Side-chain swaps in a minibinder against a bacterial HIT domain-containing protein

Target sequence: MRKLGTLIHDRVEAARNGKNETVVCQTKSGWVVIGDVQFLKGYCLLLADPVVESLNSLTEEDRKQYLYETTVIGDALLDLTGCYRINYETLGNSEPALHTHIFPRYMSEKPEIRRYPAWFYDWENAPKFNRDEMADFANDLKQYLVKAGVAID

Starting binder sequence: GYHSFLVAILAYVQKGTRDLKELEKEVDKLAKEHGIPEDKVQIAKDILEEHVKYPNFPDQAAYSLMGAYIAAFMPGFFEKYAF

Predicted starting complex, target first:
């Protein structure tokens, strides 16, 4: 039995209705949200809204805007955290609705996993998103994106 | 738990040894330290035995070890975390 949408559809619907506590801000391309788990502190996502299947489902203009916004979010993370690199993962093989994972990477990560993708982390036992703990980061990220002209007031 | 056991194995194999006898001895030691059941230890040993001969060891083994962990312990991982 399969729902009509994906987890991403559900998250975007919640964001639209003010029910997604992880939302940082809206952009022209969708929603910037903080990841549910924080093994890499500052992990966030861009969720496309309207929800489309892939990057290639977007018009050229919308695709340029979406890709630009992902990199501006990455710039924000480089400024706001001590990370040295951003990993961008736009997949969709299991959740076929356009979204991009945006992982800050740190030299303080354990050397034995630092060179591998983020799915090498222990997601099930990771620190969870906590609204009160992440409030300052979320506000700083939002303010950066407003200043950069990416966030919609 | 099993994830920390695998991370410890990765730390060890990244030192460059390909001696299977030495690797399996270390896996047994780490399994005791991390409280790992014998059948789950054997999964890691089988992967290491297969991969020590490949030119891209330990990287290929690292992906196989972590992939097996996800398959065995985290059903639905890629859907749950939106991959």
């Amino acid at each position: 039995m399969r729902k009509l949408g994906t987890l991403i559809h559900d998250r975007v619907e919640a964001a639209r209705n003010g029910k997604n506590e992880t939302v940082v801000c809206q952009t022209k391309s969708g929603w910037v949200v903080i990841g549910d788990v924080q093994f890499l502190k500052g992990y966030c996502l861009l969720l496309a809204d309207p929800v489309v299947e892939s990057l290639n489902s977007l018009t050229e203009e919308d695709r340029k805007q979406y890709l630009y916004e992902t990199t501006v979010i990455g710039d924000a993370l480089l400024d706001l955290t001590g990370c040295y690199r951003i990993n961008y993962e736009t997949l969709g093989n299991s959740e076929p609705a356009l979204h991009t994972h945006i992982f800050p990477r740190y030299m303080s990560e354990k050397p034995e996993i630092r060179r591998y993708p983020a799915w090498f982390y222990d997601w099930e036992n990771a620190p969870k998103f906590n609204r009160d703990e992440m409030a300052d980061f979320a506000n700083d990220l939002k303010q950066y994106l407003v200043k950069a002209g990416v966030a919609i007031d | 738990g099993y994830h920390s056991f695998l991370v410890a194995i990765l730390a060890y194999v990244q030192k460059g040894t390909r001696d299977l006898k030495e690797l399996e001895k270390e896996v047994d030691k780490l399994a005791k330290e991390h409280g790992i059941p014998e059948d789950k230890v054997q999964i890691a040993k089988d992967i290491l035995e297969e991969h020590v001969k490949y030119p891209n060891f330990p990287d290929q083994a690292a992906y196989s070890l972590m992939g097996a962990y996800i398959a065995a312990f985290m059903p639905g991982f890629f859907e749950k975390y939106a991959f």

All structures and binding outcomes here are computer predictions, not measurements.

1. Y63E/F78V alters the starting binder's helices 4 and 5. Tyr63 packs against the target's Tyr116, Pro117, Trp119 and Phe120, while Phe78 grazes its Ser94. Is the prediction a gain, a loss or a wash? Result: a large loss. The complex has no reliable modelled arrangement. A charged glutamate probably suits that aromatic patch poorly, though F78V may contribute.

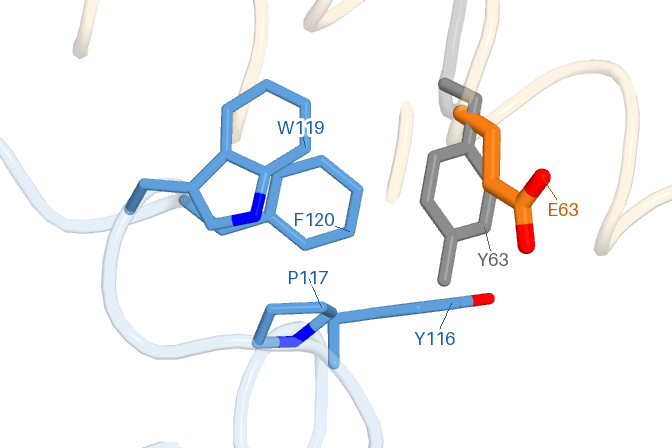
Y63E beside the target's Tyr116, Pro117, Trp119 and Phe120, with the old side chain gray, the new one orange and target residues blue. In every panel, a dashed line is a polar contact in that particular model; only those that persist from model to model count as bonds in the text.

2. P58K replaces a helix 4 proline that has no consistent target contact. Would you expect it to help the binder engage? Result: no, predicted engagement seems unaffected, and the parent sequence (the best so far) stays. Lys58 only brushes the target's Tyr116, probably too lightly to matter.

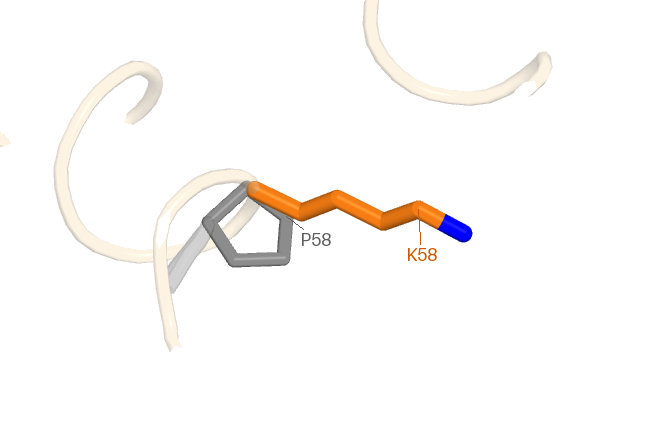
P58K, with no target residue near enough to draw.

3. Q14D changes a helix 1 glutamine that packs against the target's Glu112 and hydrogen-bonds to its backbone. Is this variant predicted to be affinity-enhancing, affinity-reducing or neutral? Result: affinity-enhancing, and it becomes the parent sequence. Asp14 forms a salt bridge with the target's Arg115, and binder Asp59, already paired with that arginine, now packs against the target's Tyr116. The added charge pair likely outweighs the lost hydrogen bond.

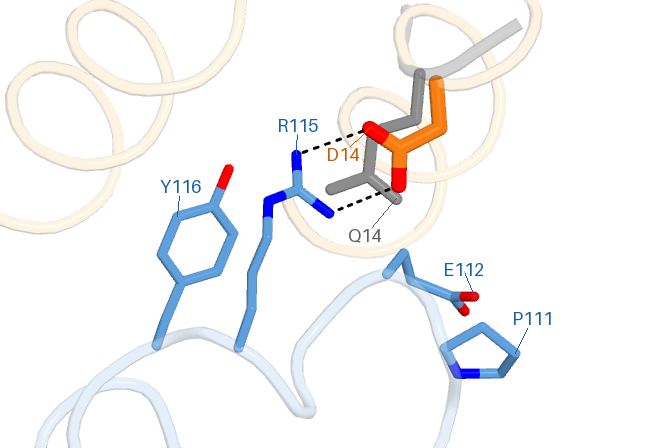
Q14D with the target's Pro111, Glu112, Arg115 and Tyr116.

4. Consider E79R, in helix 5, where Glu79 rests against the target's Ser94. Does it raise, lower or preserve predicted binding? Result: it lowers it, and the swap is dropped. Arg79 hydrogen-bonds to Ser94's backbone, but binder Phe83 loses its own backbone bond there, and binder Tyr81 stops packing against the target's Glu124. The cost may come from shifted neighbours more than from the charge itself.

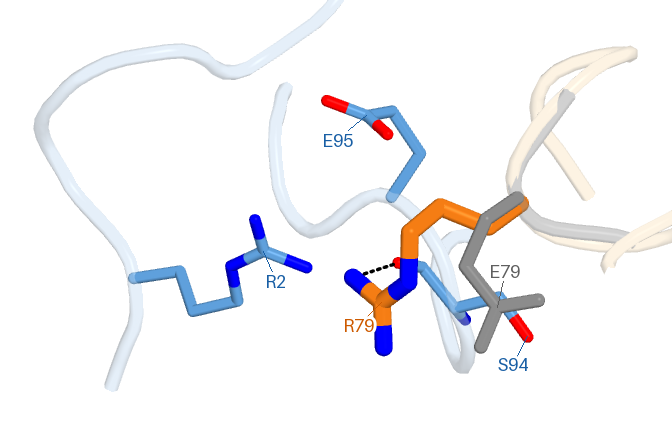
E79R with the target's Arg2, Ser94 and Glu95.

5. M74N/F77L changes loop residue Met74, which lies against the target's Glu124, and helix 5 residue Phe77, which packs on its Trp119 and Trp123. What does this do to predicted binding? Result: it weakens it greatly, so neither swap is kept. Asn74 hardly reaches Glu124, and Leu77 keeps only Trp123. Binder Lys80 and Tyr81 also lose their salt bridge and hydrogen bond to Glu124. The smaller side chains may support this region poorly, but their effects cannot be separated.

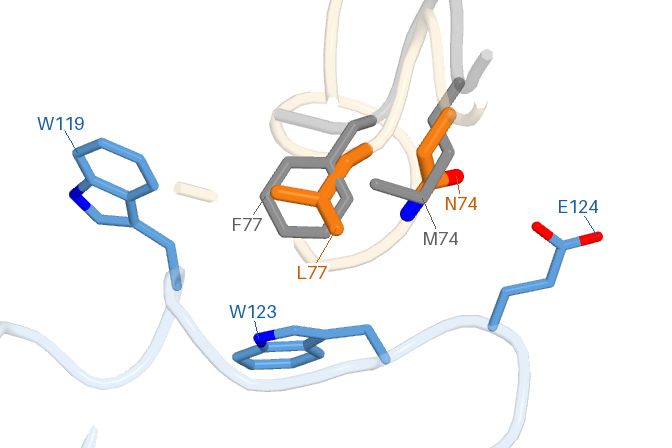
M74N/F77L with the target's Trp119, Trp123 and Glu124.

6. Y63I/E79N replaces Tyr63, on the target's aromatic patch, and Glu79, against its Ser94. Would predicted binding suffer? Result: yes, severely, and the parent sequence stands. Asn79 hydrogen-bonds to the target's Glu95 and Ser94 backbone, but Ile63 merely grazes its Phe120. Together with trial 1, this suggests that position 63 needs a broad ring and that greasiness is not enough, although neither trial isolates it.

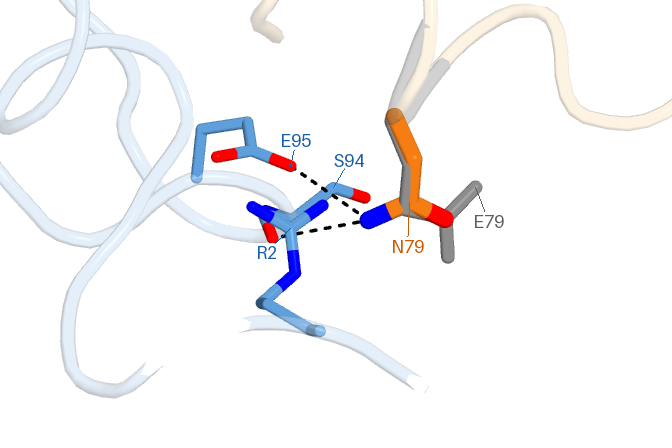
E79N with the target's Arg2, Ser94 and Glu95.

7. Y81F/A82N alters the end of helix 5 and the tail. Tyr81 packs against the target's Trp123 and Glu124, hydrogen-bonding to the latter. Ala82 touches its Glu95 and His99, and uses its backbone to bond to His99 and His101. Predicted gain, loss or wash? Result: a large loss, and both swaps are discarded. Lacking a hydroxyl, Phe81 keeps only Trp123. Asn82 retains the histidine bonds but packs against the target's Ile8 instead, while binder Phe83 loses backbone bonds to the target's Gly92 and Asn93. The missing hydroxyl, the bulkier residue 82 or both could be responsible.

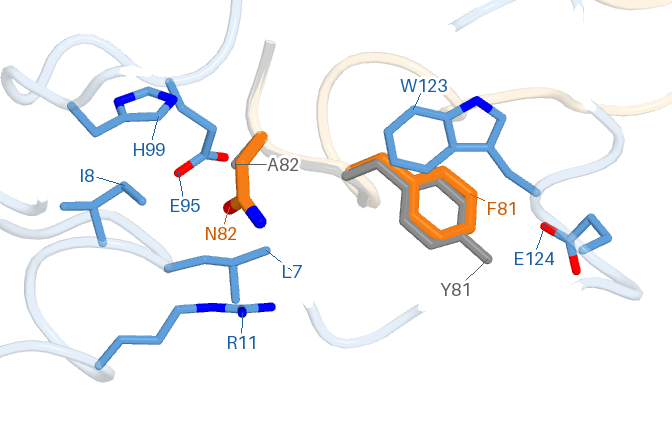
Y81F/A82N with the target's Leu7, Ile8, Arg11, Glu95, His99, Trp123 and Glu124.

8. F77L/F83E replaces Phe77, against the target's Trp119 and Trp123, and terminal Phe83, which packs on its His101 and Trp123 and makes backbone bonds to its Gly92, Asn93 and Ser94. Would you expect this to help engagement? Result: no, it should hinder it greatly, and it is not kept. Leu77 still touches both tryptophans, but Glu83 leaves His101 and Trp123 for the target's Leu91, Asn93, Ser94 and Trp119. Binder Tyr63, Met66 and Ile70 all lose Trp119. A charged side chain may disrupt this hydrophobic cluster, though F77L is also suspect.

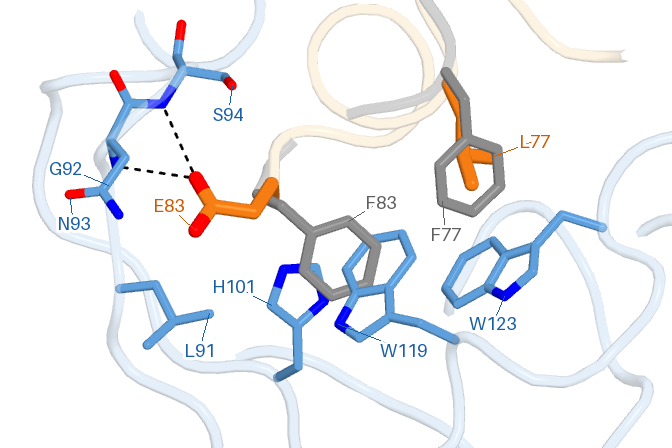
F77L/F83E with the target's Leu91, Gly92, Asn93, Ser94, His101, Trp119 and Trp123.

9. I70L/M74R changes Ile70 in helix 4, against the target's Trp119, and Met74, against its Glu124. Is the predicted effect affinity-enhancing, affinity-reducing or neutral? Result: affinity-enhancing, and both swaps enter the parent sequence. Each new residue keeps the same partner, and binder Val7 gains the target's Ile113. Leucine may fit the tryptophan better, or arginine may suit the acidic surroundings, although no salt bridge appears. The contacts do not settle which.

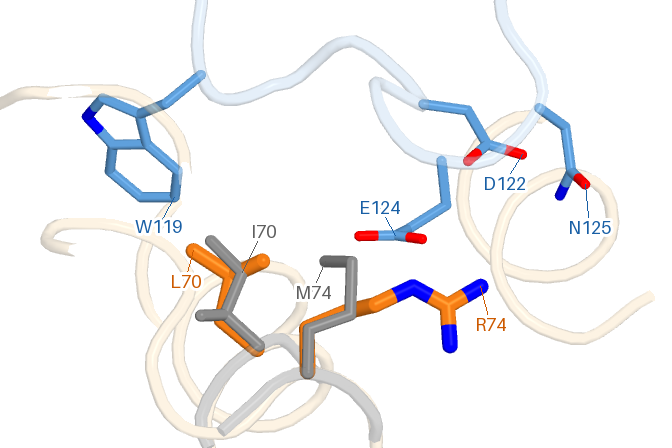
I70L/M74R with the target's Trp119, Asp122, Glu124 and Asn125.

10. Consider H3R/V7F, in helix 1. His3 hydrogen-bonds to the backbone of the target's Phe120 and Asp122 and packs against its Tyr121 and Asp122. Val7 touches its Glu112 and Ile113. Does this raise, lower or preserve predicted binding? Result: it lowers it sharply, and the parent sequence stays. Arg3 loses the Asp122 bond. Phe7 keeps its partners, but binder Leu10 and Ala11 lose Glu112, and Leu10 also loses Phe120. The larger side chains may push helix 1 away.

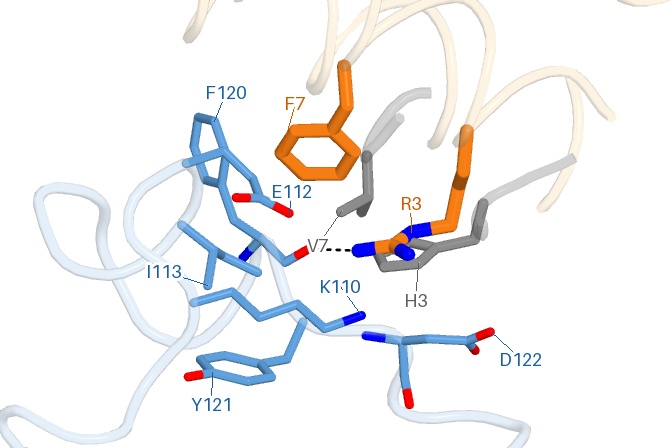
H3R/V7F with the target's Lys110, Glu112, Ile113, Phe120, Tyr121 and Asp122.

11. E79R returns, now in a parent sequence carrying I70L/M74R, with Glu79 still against the target's Ser94. What does it do to predicted binding? Result: nothing notable, so it is not adopted. Arg79 skims the target's Ser94 and Glu95, and other contacts hold. The contrast with trial 4 suggests that its cost depends on the surrounding sequence.

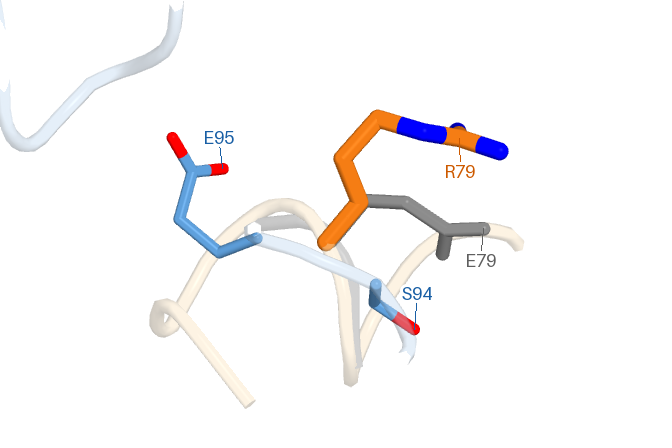
E79R with the target's Ser94 and Glu95.

12. V7E/F83V replaces Val7, against the target's Glu112 and Ile113, and Phe83, which now packs on its Leu91, His101 and Trp123 and makes backbone bonds from Gly92 through Glu95. Would predicted binding suffer? Result: yes, badly, and neither swap is retained. Glu7 forms a salt bridge with the target's Lys110 but sits close to the like-charged Glu112. Val83 makes only glancing contacts, and binder Phe78 loses its hold on the target's Trp119. Charge repulsion and an underfilled site are both plausible causes.

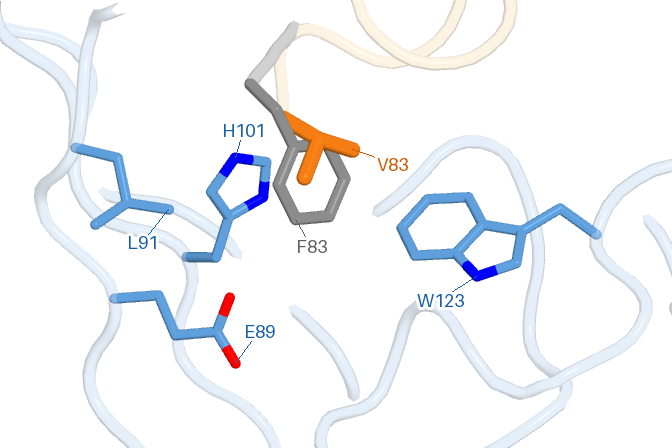
F83V with the target's Glu89, Leu91, His101 and Trp123.

13. E49K/F83L changes Glu49, in helix 3 with no consistent target contact, and Phe83, with the packing and backbone bonds just described. Predicted gain, loss or wash? Result: a gain, and both swaps join the parent sequence. Lys49 has no steady partner either. Leu83 keeps the target's His101 and Trp123 but gives up Leu91 and the backbone bonds, so those appear dispensable. Leucine may fill space that valine cannot, but the contacts do not explain the improvement, and E49K could contribute.

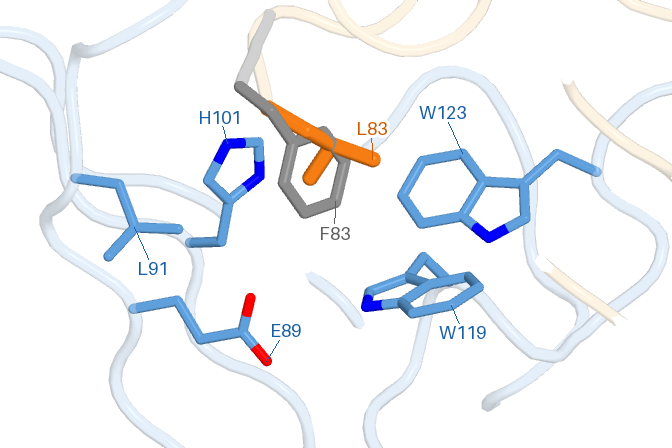
F83L with the target's Glu89, Leu91, His101, Trp119 and Trp123.

14. A11L enlarges a helix 1 alanine that packs against the target's Glu112. Would you expect it to help engagement? Result: no, it should hinder it, so alanine stays. Leu11 touches the same glutamate and gains nothing. The contacts show no clear cause, though a bulky hydrophobic group may sit poorly beside that charge.

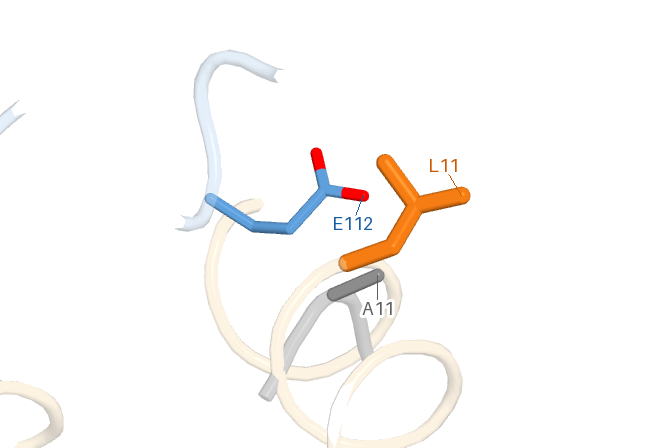
A11L with the target's Glu112.

15. A11G/L70I removes Ala11's methyl group from the target's Glu112 and restores isoleucine in place of Leu70, against its Trp119. Is this predicted to be affinity-enhancing, affinity-reducing or neutral? Result: affinity-reducing, and the parent sequence stands. Ile70 keeps Trp119, but Gly11 scarcely touches Glu112. Binder Val7, Leu10 and Asp59 lose packing against the target's Ile113, Glu112 and Tyr116, respectively. Glycine may loosen helix 1, or the reversion may undo part of trial 9's gain.

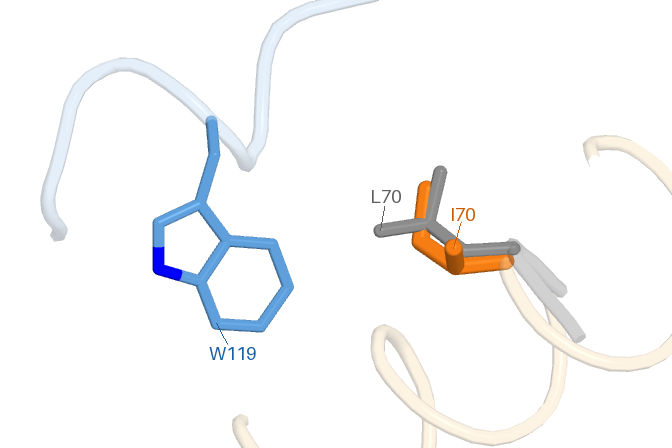
L70I with the target's Trp119.

16. Consider F77V/F78M, in helix 5. Both phenylalanines pack against the target's Trp119, and Phe77 also meets its Trp123. Does this raise, lower or preserve predicted binding? Result: it lowers it greatly, and the swaps are dropped. Val77 touches the target's Trp123 and Glu124, Met78 brushes its Ser94, and neither holds Trp119. Binder Arg74 gains a salt bridge to Glu124, but Lys80 and Tyr81 lose their bonds to it. The rings probably help seat this helix.

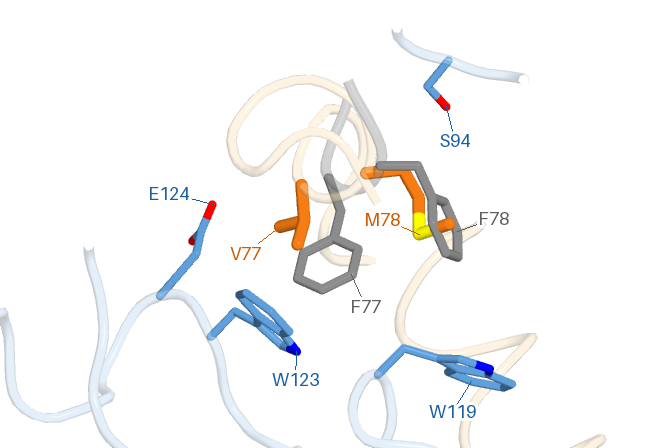
F77V/F78M with the target's Ser94, Trp119, Trp123 and Glu124.

The best design comes from trial 13 and carries Q14D/E49K/I70L/M74R/F83L. Its modelled interface is confident, and its predicted binding is far better than the starting binder's.

Final binder sequence: GYHSFLVAILAYVDKGTRDLKELEKEVDKLAKEHGIPEDKVQIAKDILKEHVKYPNFPDQAAYSLMGAYLAAFRPGFFEKYAL

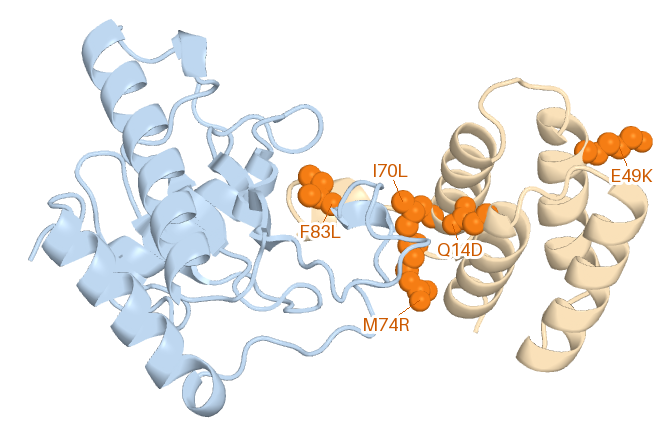
The whole final complex, with the target pale blue, the binder pale orange and side chains that differ from the start as orange spheres.

The predictions favor a binder that covers the target's Tyr116, Trp119, Phe120 and Trp123 with aromatic Tyr63, Phe77 and Phe78, supported by hydrophobic Met66 and Leu70. Around that core, they favor binder acids at 14 and 59 for the target's Arg115, and Arg74, Lys80 and Tyr81 beside its Glu124. In helix 1, they favor His3 for bonding to the target's backbone, with compact Val7 and Ala11 against its Glu112. In the tail, they favor Ala82 by the target's His99 and His101, and leucine at 83 against its His101 and Trp123.

They disfavor removing the binder's core rings or Tyr81's hydroxyl, adding bulk along helix 1, placing an acid at 7, 63 or 83, and shrinking 83 to valine. Most of these preferences come from paired swaps, so the evidence for individual residues is firmest for Asp14 over glutamine and Ala11 over leucine.